The starting design is a nanobody that lays its CDR3 loop along a strand of its target, a capsule biosynthesis phosphatase.

Target sequence: MKNLVIDLDYTICTPYENEDQVEDPALKYSQAAPIPDVIKKICEYKKNGFHITIHTSRNMRTYNGDVSAIIKNTLPIITEWLERHKVPYDAIVVGKPWCGNDGFYVDDKAIRPSEFRDLSYDQITELLNKEKI

Starting nanobody: EVQLVESGGGLVQPGGSLTLSCAASGFTVSSNPMAWYRQAPGKKRELVAGVLQNGTKRYMDSVKGRFTISRDNAKNSVYLQMNSLRAEDTAVYYCAALPLTSSNILLKYWGQGTLVTVSS

Predicted starting complex, target first:
Amino acid sequence: MKNLVIDLDYTICTPYENEDQVEDPALKYSQAAPIPDVIKKICEYKKNGFHITIHTSRNMRTYNGDVSAIIKNTLPIITEWLERHKVPYDAIVVGKPWCGNDGFYVDDKAIRPSEFRDLSYDQITELLNKEKI
Amino acid sequence: EVQLVESGGGLVQPGGSLTLSCAASGFTVSSNPMAWYRQAPGKKRELVAGVLQNGTKRYMDSVKGRFTISRDNAKNSVYLQMNSLRAEDTAVYYCAALPLTSSNILLKYWGQGTLVTVSS
């Protein structure tokens, strides 16, 4: 089974962050700019038989890890945005642990958004195989 | 077990009307995003209408003002009222849902589809 597990914020979209004028958190995400080259790649992977899972930490800080609150308040904004920008997906997983301001993820199957955008499937496979030493 | 069962498709003349129904089981329609998609022969499946958890409705441009999505919570069902039908509306129509399948996982489900043919 081929599964693409992909982040949302700063990966598929850029949240709207005008510090002086963003007073409604819903506008920050509802007005997020799509990243077209990433969306194009997701469509290509879906065509090639990948299951697409959106995995996001959106609003984990805001709701102190309360997943029920994220499903109630955040999920409608996520689904509306994905449908409006025609992002294909088969599953959404909320509640991804937030790394904090100065943290990061480490994973042997992870690549950066620029690598996903710029590299072919074979190039990505080759890149990931270097971690199997 | 999640199931979606569409009904109400059929043959209709241009300018006619149909109401499609989607009966859901295994989850509550009122608390989940619901949508109608369609697929014409040789074309990609496309979103026709959707309703979000918060009740917000969305429609593709070509059906705005002609189609209405609605929910009936008592019957755990979603409807698509299709008016002023055109030949290009001919397709198999699919009900789709995104129910919560665990505490934090939403999985997309599809119905079997119901055929709508608009022909004189």

Numbering runs sequentially along each chain, not by an antibody scheme. In CDR3, N104, L106 and K108 form backbone hydrogen bonds with target V94, I92 and D90, respectively. Against a neighbouring helix, framework Y37 hydrogen-bonds to target E83, and R58 of CDR2 forms a salt bridge with target E80. Every structure and every verdict on binding here comes from computer prediction rather than measurement.

Each step mutates the template, meaning the best design so far.

## Step 1

In CDR3, N104 hydrogen-bonds to target V94, L106 rests against target L75 and I92, and K108 pairs with target E83. What is the binding outcome of N104L+L106Y+K108N?

Predicted binding is severely impaired, and no reliable pose emerges. Lost polar contacts or crowding by tyrosine could be responsible, but their effects cannot be separated.

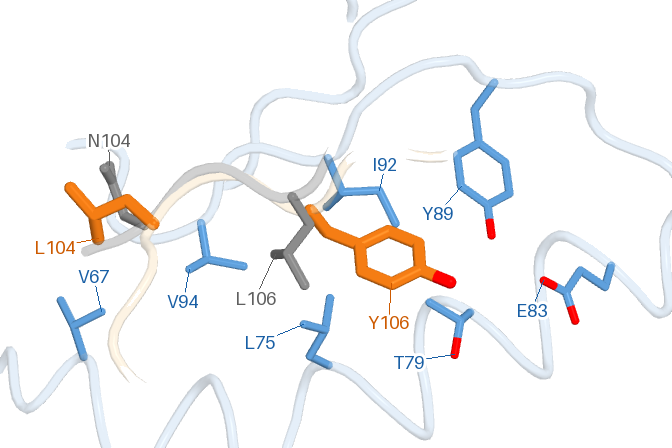
L106Y and N104L near target L75, I92 and V94, with old side chains gray, new ones orange and target residues blue. These views use one predicted model apiece and draw its polar contacts as dashes; the text follows the consensus of the predictions, so the two can differ.

## Step 2

Binder R58 pairs with target E80, while I105 and L107 of CDR3 touch target V93 and A91, respectively. How does R58L+I105Y+L107R affect affinity?

Predicted affinity increases, and this variant becomes the template. L58 leans on target E80 without a salt bridge, Y105 covers both target A91 and V93, and R107 only grazes target D90 and A91. The broad ring may suit the strand's nonpolar face, though no single mutation can take the credit.

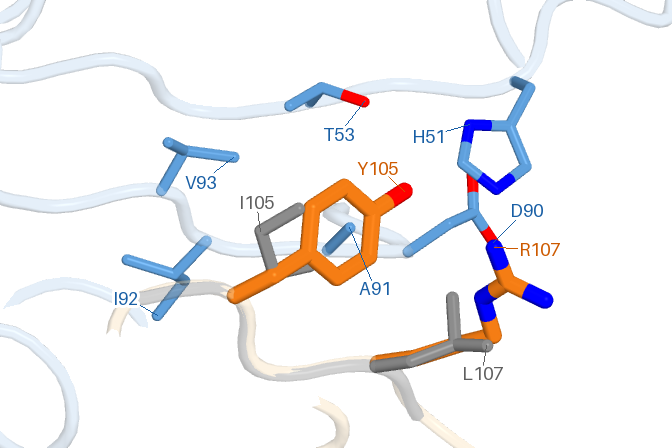
I105Y and L107R beside target D90, A91 and V93.

## Step 3

L52 of CDR2 touches target E80, L98 of CDR3 meets target Y89, and N104 bonds to the backbone of target V94. Does L52H+L98M+N104V damage binding?

It does; modelled binding suffers. H52 shifts to target P76 and T79, M98 adds target I92, and V104 touches target V67, V93 and V94 but has no side-chain hydrogen bond. Binder L106 and K108 also lose their packing against target I92 and D90, so the new contacts may come at the expense of the fit along the strand.

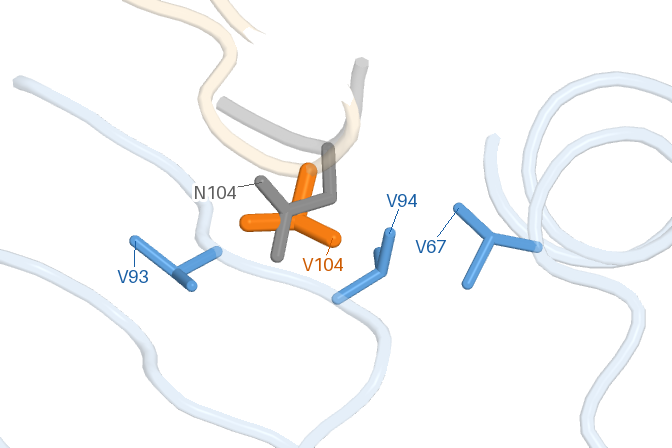
N104V with target V67, V93 and V94.

## Step 4

Binder L106 sits between target L75, on a helix, and I92, on the strand. Would L106W tighten or loosen the grip?

It is predicted to loosen it greatly, leaving no dependable pose. Tryptophan is hydrophobic too, but its rigid double ring is probably too large for this space.

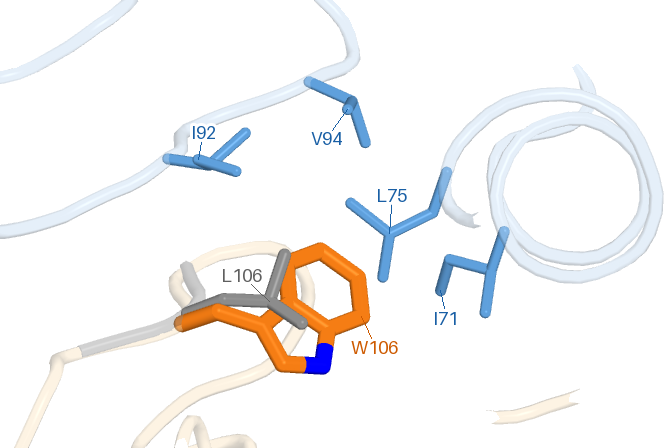
L106W among target I71, L75, I92 and V94.

## Step 5

Binder L106 contacts target L75 and I92, R107 brushes target D90 and A91, and K108 engages target E83, Y89 and D90. Does L106A+R107K+K108H bind more tightly than the template?

No, far less tightly by prediction, and the nanobody cannot be placed with confidence. Alanine removes most of a hydrophobic contact, and histidine lacks lysine's reach and dependable charge; either could contribute.

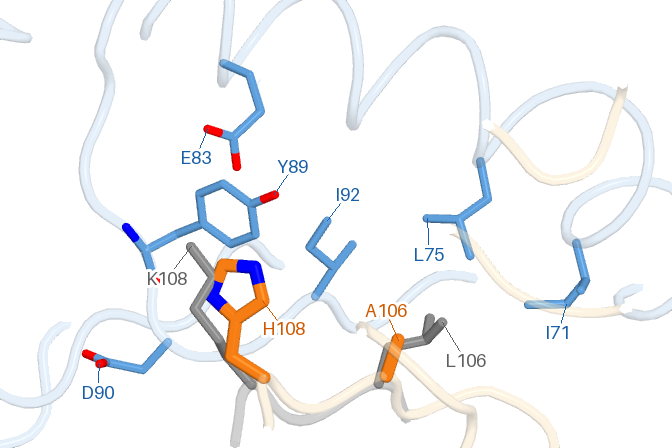
K108H and L106A near target L75, E83, D90 and I92.

## Step 6

N54 of CDR2 lies against target P76. Does N54M make the binder less effective?

Yes, it is expected to bind less effectively. M54 leaves target P76 and only skims target K72. The short polar amide seems to fit this helix surface better than a long nonpolar chain.

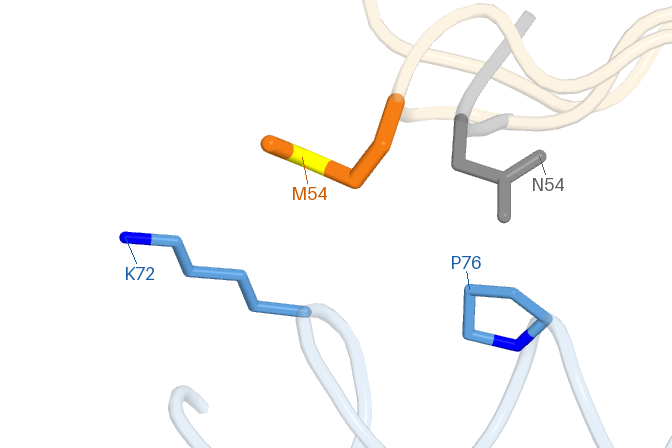
N54M with target K72 and P76.

## Step 7

Binder L106 meets target L75 and I92 with its side chain and bonds to I92 through its backbone. What outcome follows from L106G?

Computed binding is badly impaired, with no trustworthy pose. Glycine removes the side chain and makes the backbone more flexible. Taken with L106W, this suggests a site that needs a hydrophobic group of intermediate size.

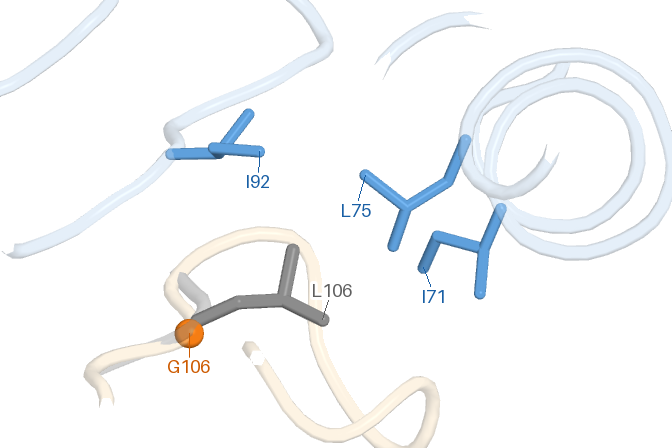
L106G beside target I71, L75 and I92.

## Step 8

M34 of CDR1 makes no lasting contact with the target. What does M34T do to affinity?

Predicted affinity increases, and T34 joins the template. Threonine has no steady contact either, so the interface does not explain the gain. An indirect effect on how the loops sit is possible.

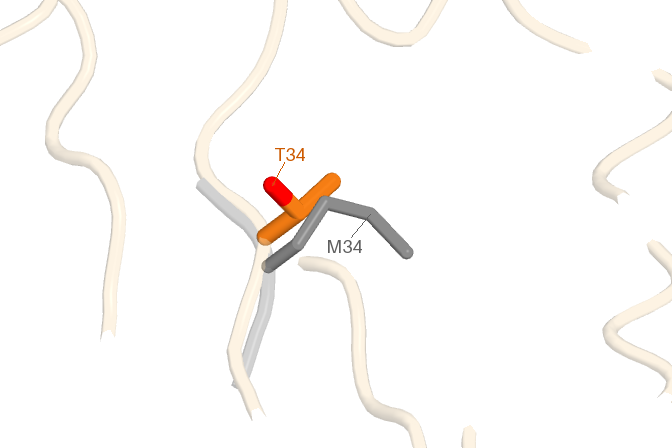
M34T, with no target residue close enough to be drawn.

## Step 9

In this template, binder L52 rests on target P76 and E80. Does L52H alone harm binding?

It does; predicted binding suffers. H52 keeps target P76 but loses E80, and binder Q53 loses contact with target I71. A flat polar ring may follow the helix surface less well than leucine does.

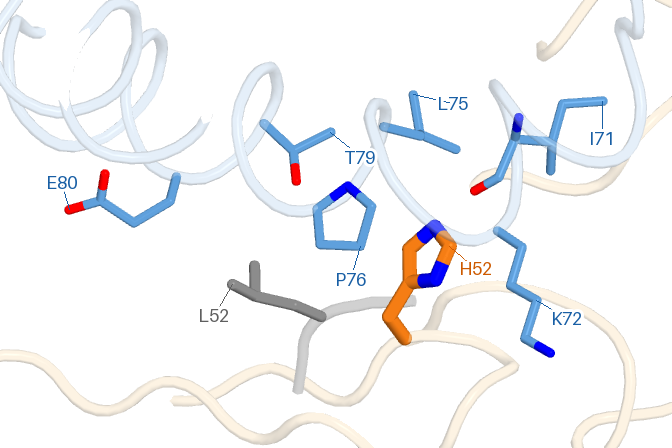
L52H near target P76, T79 and E80.

## Step 10

Binder L98 lies against the aromatic target residue Y89. Would L98D strengthen or weaken the hold?

It would weaken the modelled hold sharply, and no convincing pose remains. Aspartate probably forfeits hydrophobic contact while bringing negative charge toward a surface that already carries target E83 and D90.

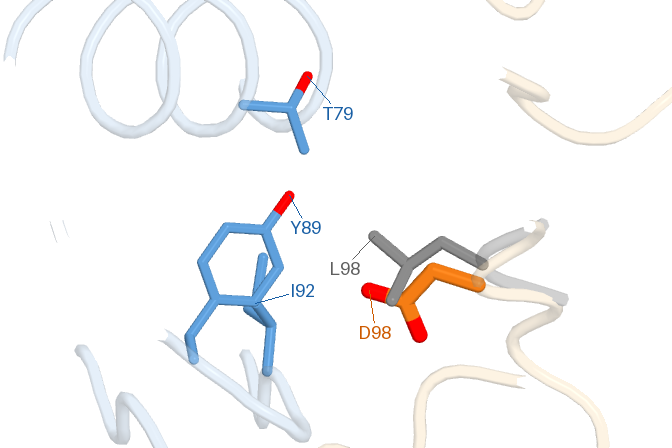
L98D, laid onto the earlier design's pose, with target T79, Y89 and I92.

## Step 11

In CDR3, L100 contacts target I71, S103 grazes target V67 and I71, and Y105 covers target A91 and V93. Is L100N+S103T+Y105F a tighter binder than the template?

No, it is predicted to be much weaker. T103 and F105 keep their predecessors' contacts, but N100 hardly reaches target I71, and binder L106 loses its packing against target I92. Removing a hydrophobic partner for I71 is a plausible cause, although L100N is not tested alone.

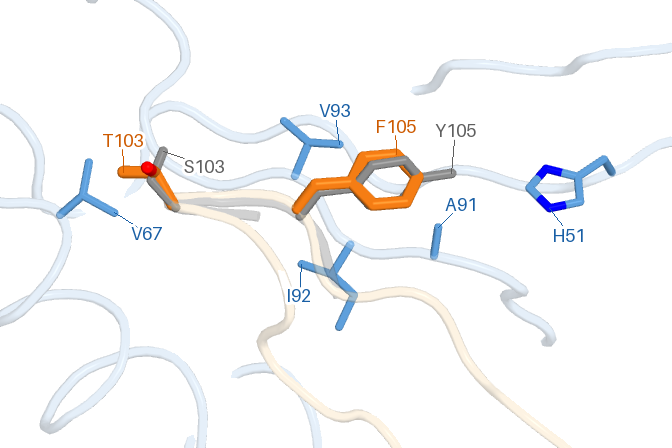
Y105F and S103T near target V67, A91 and V93.

## Step 12

Binder T34 has no regular target partner, L52 touches target P76 and E80, and Y105 spans target A91 and V93. Does T34M+L52D+Y105I leave the binder less effective?

Yes, less effective in the prediction. M34 still lacks steady contact, D52 only brushes target P76, and I105 gives up target A91. Binder Q53 and N54 gain hydrogen bonds to the target backbone but lose packing. Reduced surface contact and the reversal of the favorable M34T may both contribute.

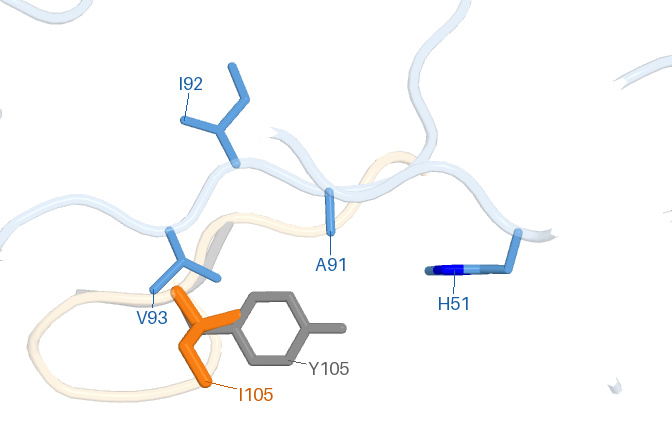
Y105I with target H51, A91, I92 and V93.

## Step 13

The template retains L52 against target P76 and E80. How does binding fare with L52D alone?

Predicted binding is impaired. D52 touches target P76 but leaves E80, and binder Q53 and N54 again trade packing for hydrogen bonds. Repulsion from target E80 may play a part, but histidine also falls short here, which points to the loss of leucine's nonpolar fit as the shared cause.

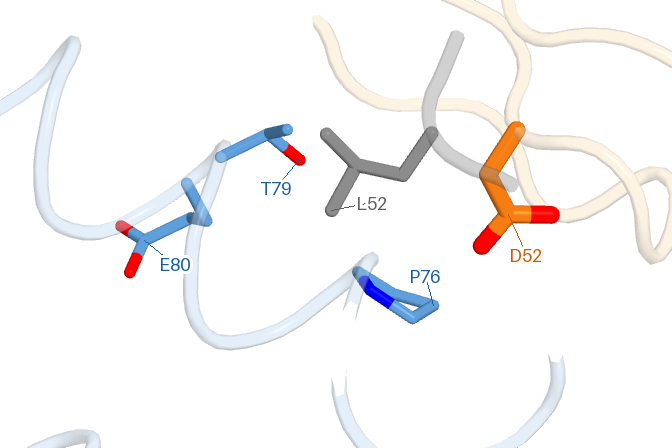
L52D beside target P76, T79 and E80.

## Step 14

Q53 of CDR2 lies across target I71, L75 and P76, L58 meets target E80, and R107 skims target D90 and A91. How does affinity respond to Q53T+L58R+R107L?

Computed affinity falls steeply. T53 retains only target P76. R58 touches target E80 and E83 and bonds to the backbone of T79, while L107 stays peripheral. Threonine may be too short to span the helix, but two mutations from step 2 are also undone, so the cause is unresolved.

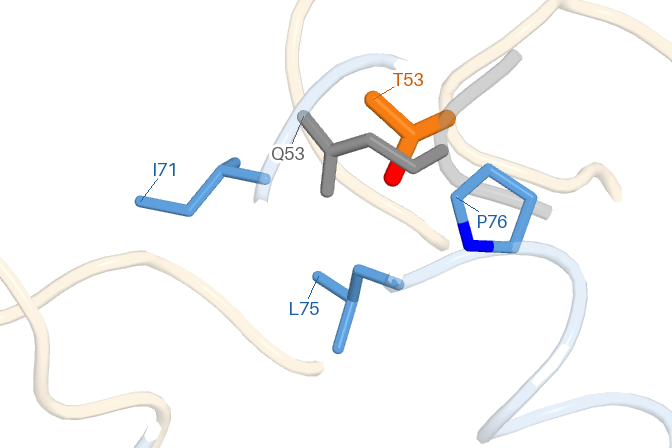
Q53T with target I71, L75 and P76.

## Step 15

P33 of CDR1 has no consistent contact with the target. Does P33Y damage binding?

It doesn't; predicted binding improves, and Y33 enters the template. The tyrosine lies against target T79 and E83 and hydrogen-bonds to E83. Binder L52 and Q53 also engage target T79, giving up target P76 and I71, respectively. The ring's reach and hydroxyl appear to outweigh these losses and that of the salt bridge between binder K108 and target E83.

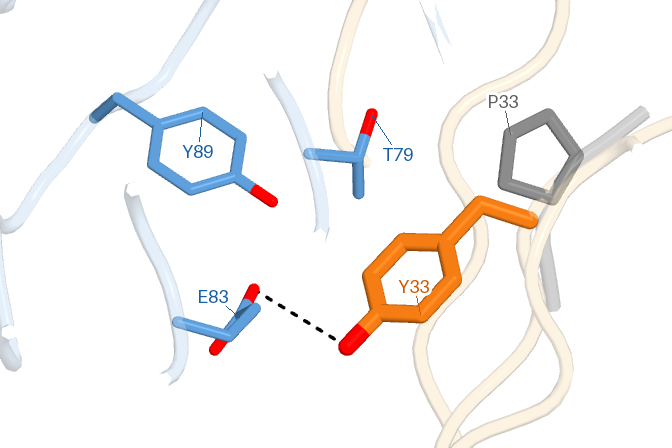
P33Y near target T79, E83 and Y89.

## Step 16

Binder K108 now rests against target Y89 and D90 and hydrogen-bonds to the backbone of each. Would K108V tighten or loosen the grip?

It is expected to loosen it greatly. The nanobody adopts a different pose, with V108 against target Y16 and L27. Even without its salt bridge, lysine's long chain and amino group probably help hold CDR3 in place.

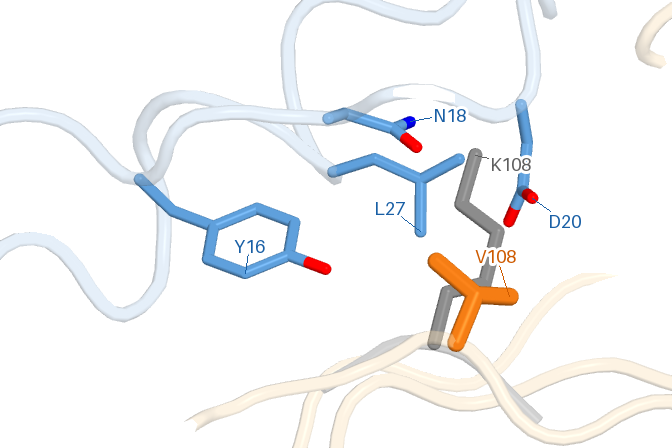
K108V, with the old binder laid onto the new pose, near target Y16 and L27.

## Step 17

Binder Y33 engages target T79 and E83, L106 sits against target L75 and I92, and R107 lightly touches target D90 and A91. Does Y33M+L106I+R107H bind more tightly than the template?

No, less tightly by prediction. I106 preserves leucine's contacts and H107 remains marginal. M33 keeps both neighbours but loses the hydrogen bond to target E83, which pairs with binder K108 again. The missing hydroxyl may matter, as may isoleucine's different branching.

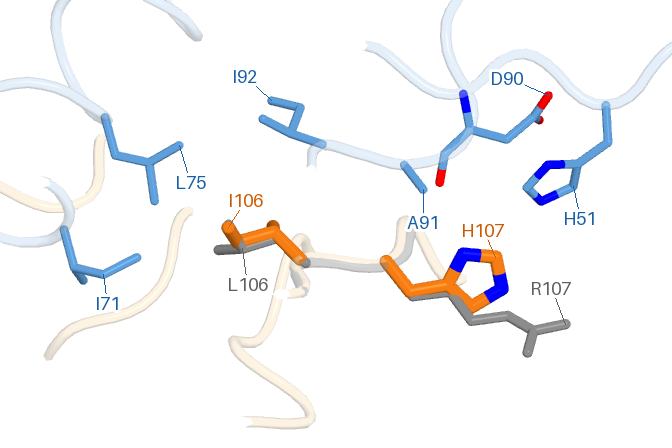
L106I and R107H near target H51, L75, D90 and I92.

## Step 18

Binder Y33 covers target T79 and E83 and hydrogen-bonds to the latter. Does Y33N make the binder less effective?

Yes, it is predicted to be far less effective. N33 hydrogen-bonds to target T79 but loses E83, while binder L52 leaves target T79 and E80, and Q53 leaves target L75. A small polar group apparently cannot replace the ring's bulk and reach.

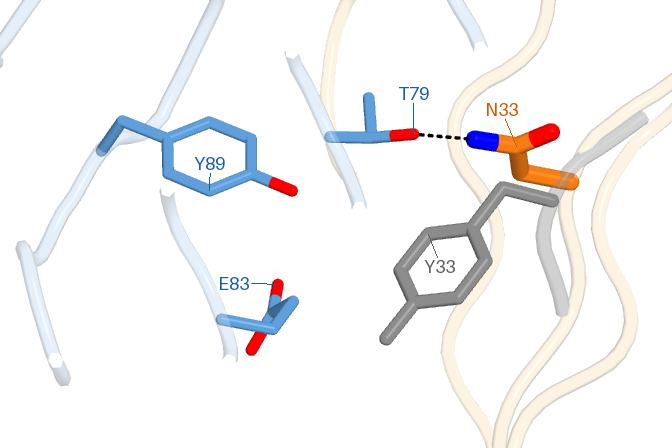
Y33N with target T79, E83 and Y89.

## The resulting design

The best design overall is the template from step 15, carrying P33Y+M34T+R58L+I105Y+L107R. Its predicted binding is far better than the start's, and its interface is modelled with confidence.

Final sequence: EVQLVESGGGLVQPGGSLTLSCAASGFTVSSNYTAWYRQAPGKKRELVAGVLQNGTKLYMDSVKGRFTISRDNAKNSVYLQMNSLRAEDTAVYYCAALPLTSSNYLRKYWGQGTLVTVSS

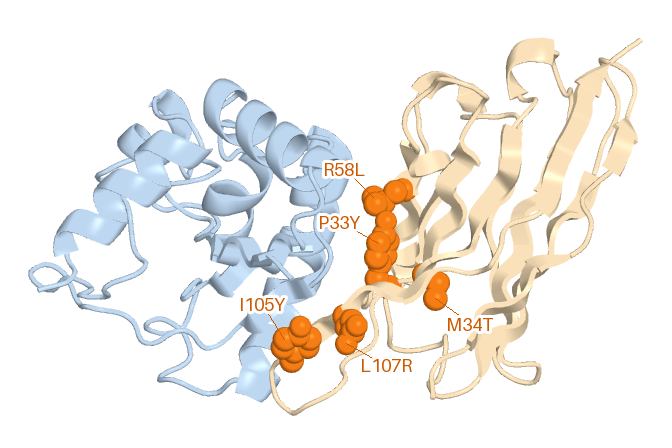
The whole final complex, with the target pale blue, the binder pale orange and the side chains that differ from the start as orange spheres.

Against this target, the predictions favor a CDR3 whose backbone pairs with target D90, I92 and V94. Single mutations support a medium-sized hydrophobic leucine at binder position 106, another leucine at 98 against target Y89, and a long lysine at 108. Binder L100, N104 and an aromatic residue at 105 also appear useful, though that evidence comes from combined mutations, as it does for L58 and R107.

Along the target's helical surface, the predictions favor binder Y33 for both packing and a hydrogen bond, nonpolar L52, compact N54 and probably the long Q53. Binder T34 helps without steady contact.

They disfavor tryptophan or glycine at binder position 106, aspartate at 52 or 98, histidine at 52, methionine at 54, and short replacements at 33 or 108. Extra hydrogen bonds or salt bridges do not reliably compensate when a side chain fits the surface less well.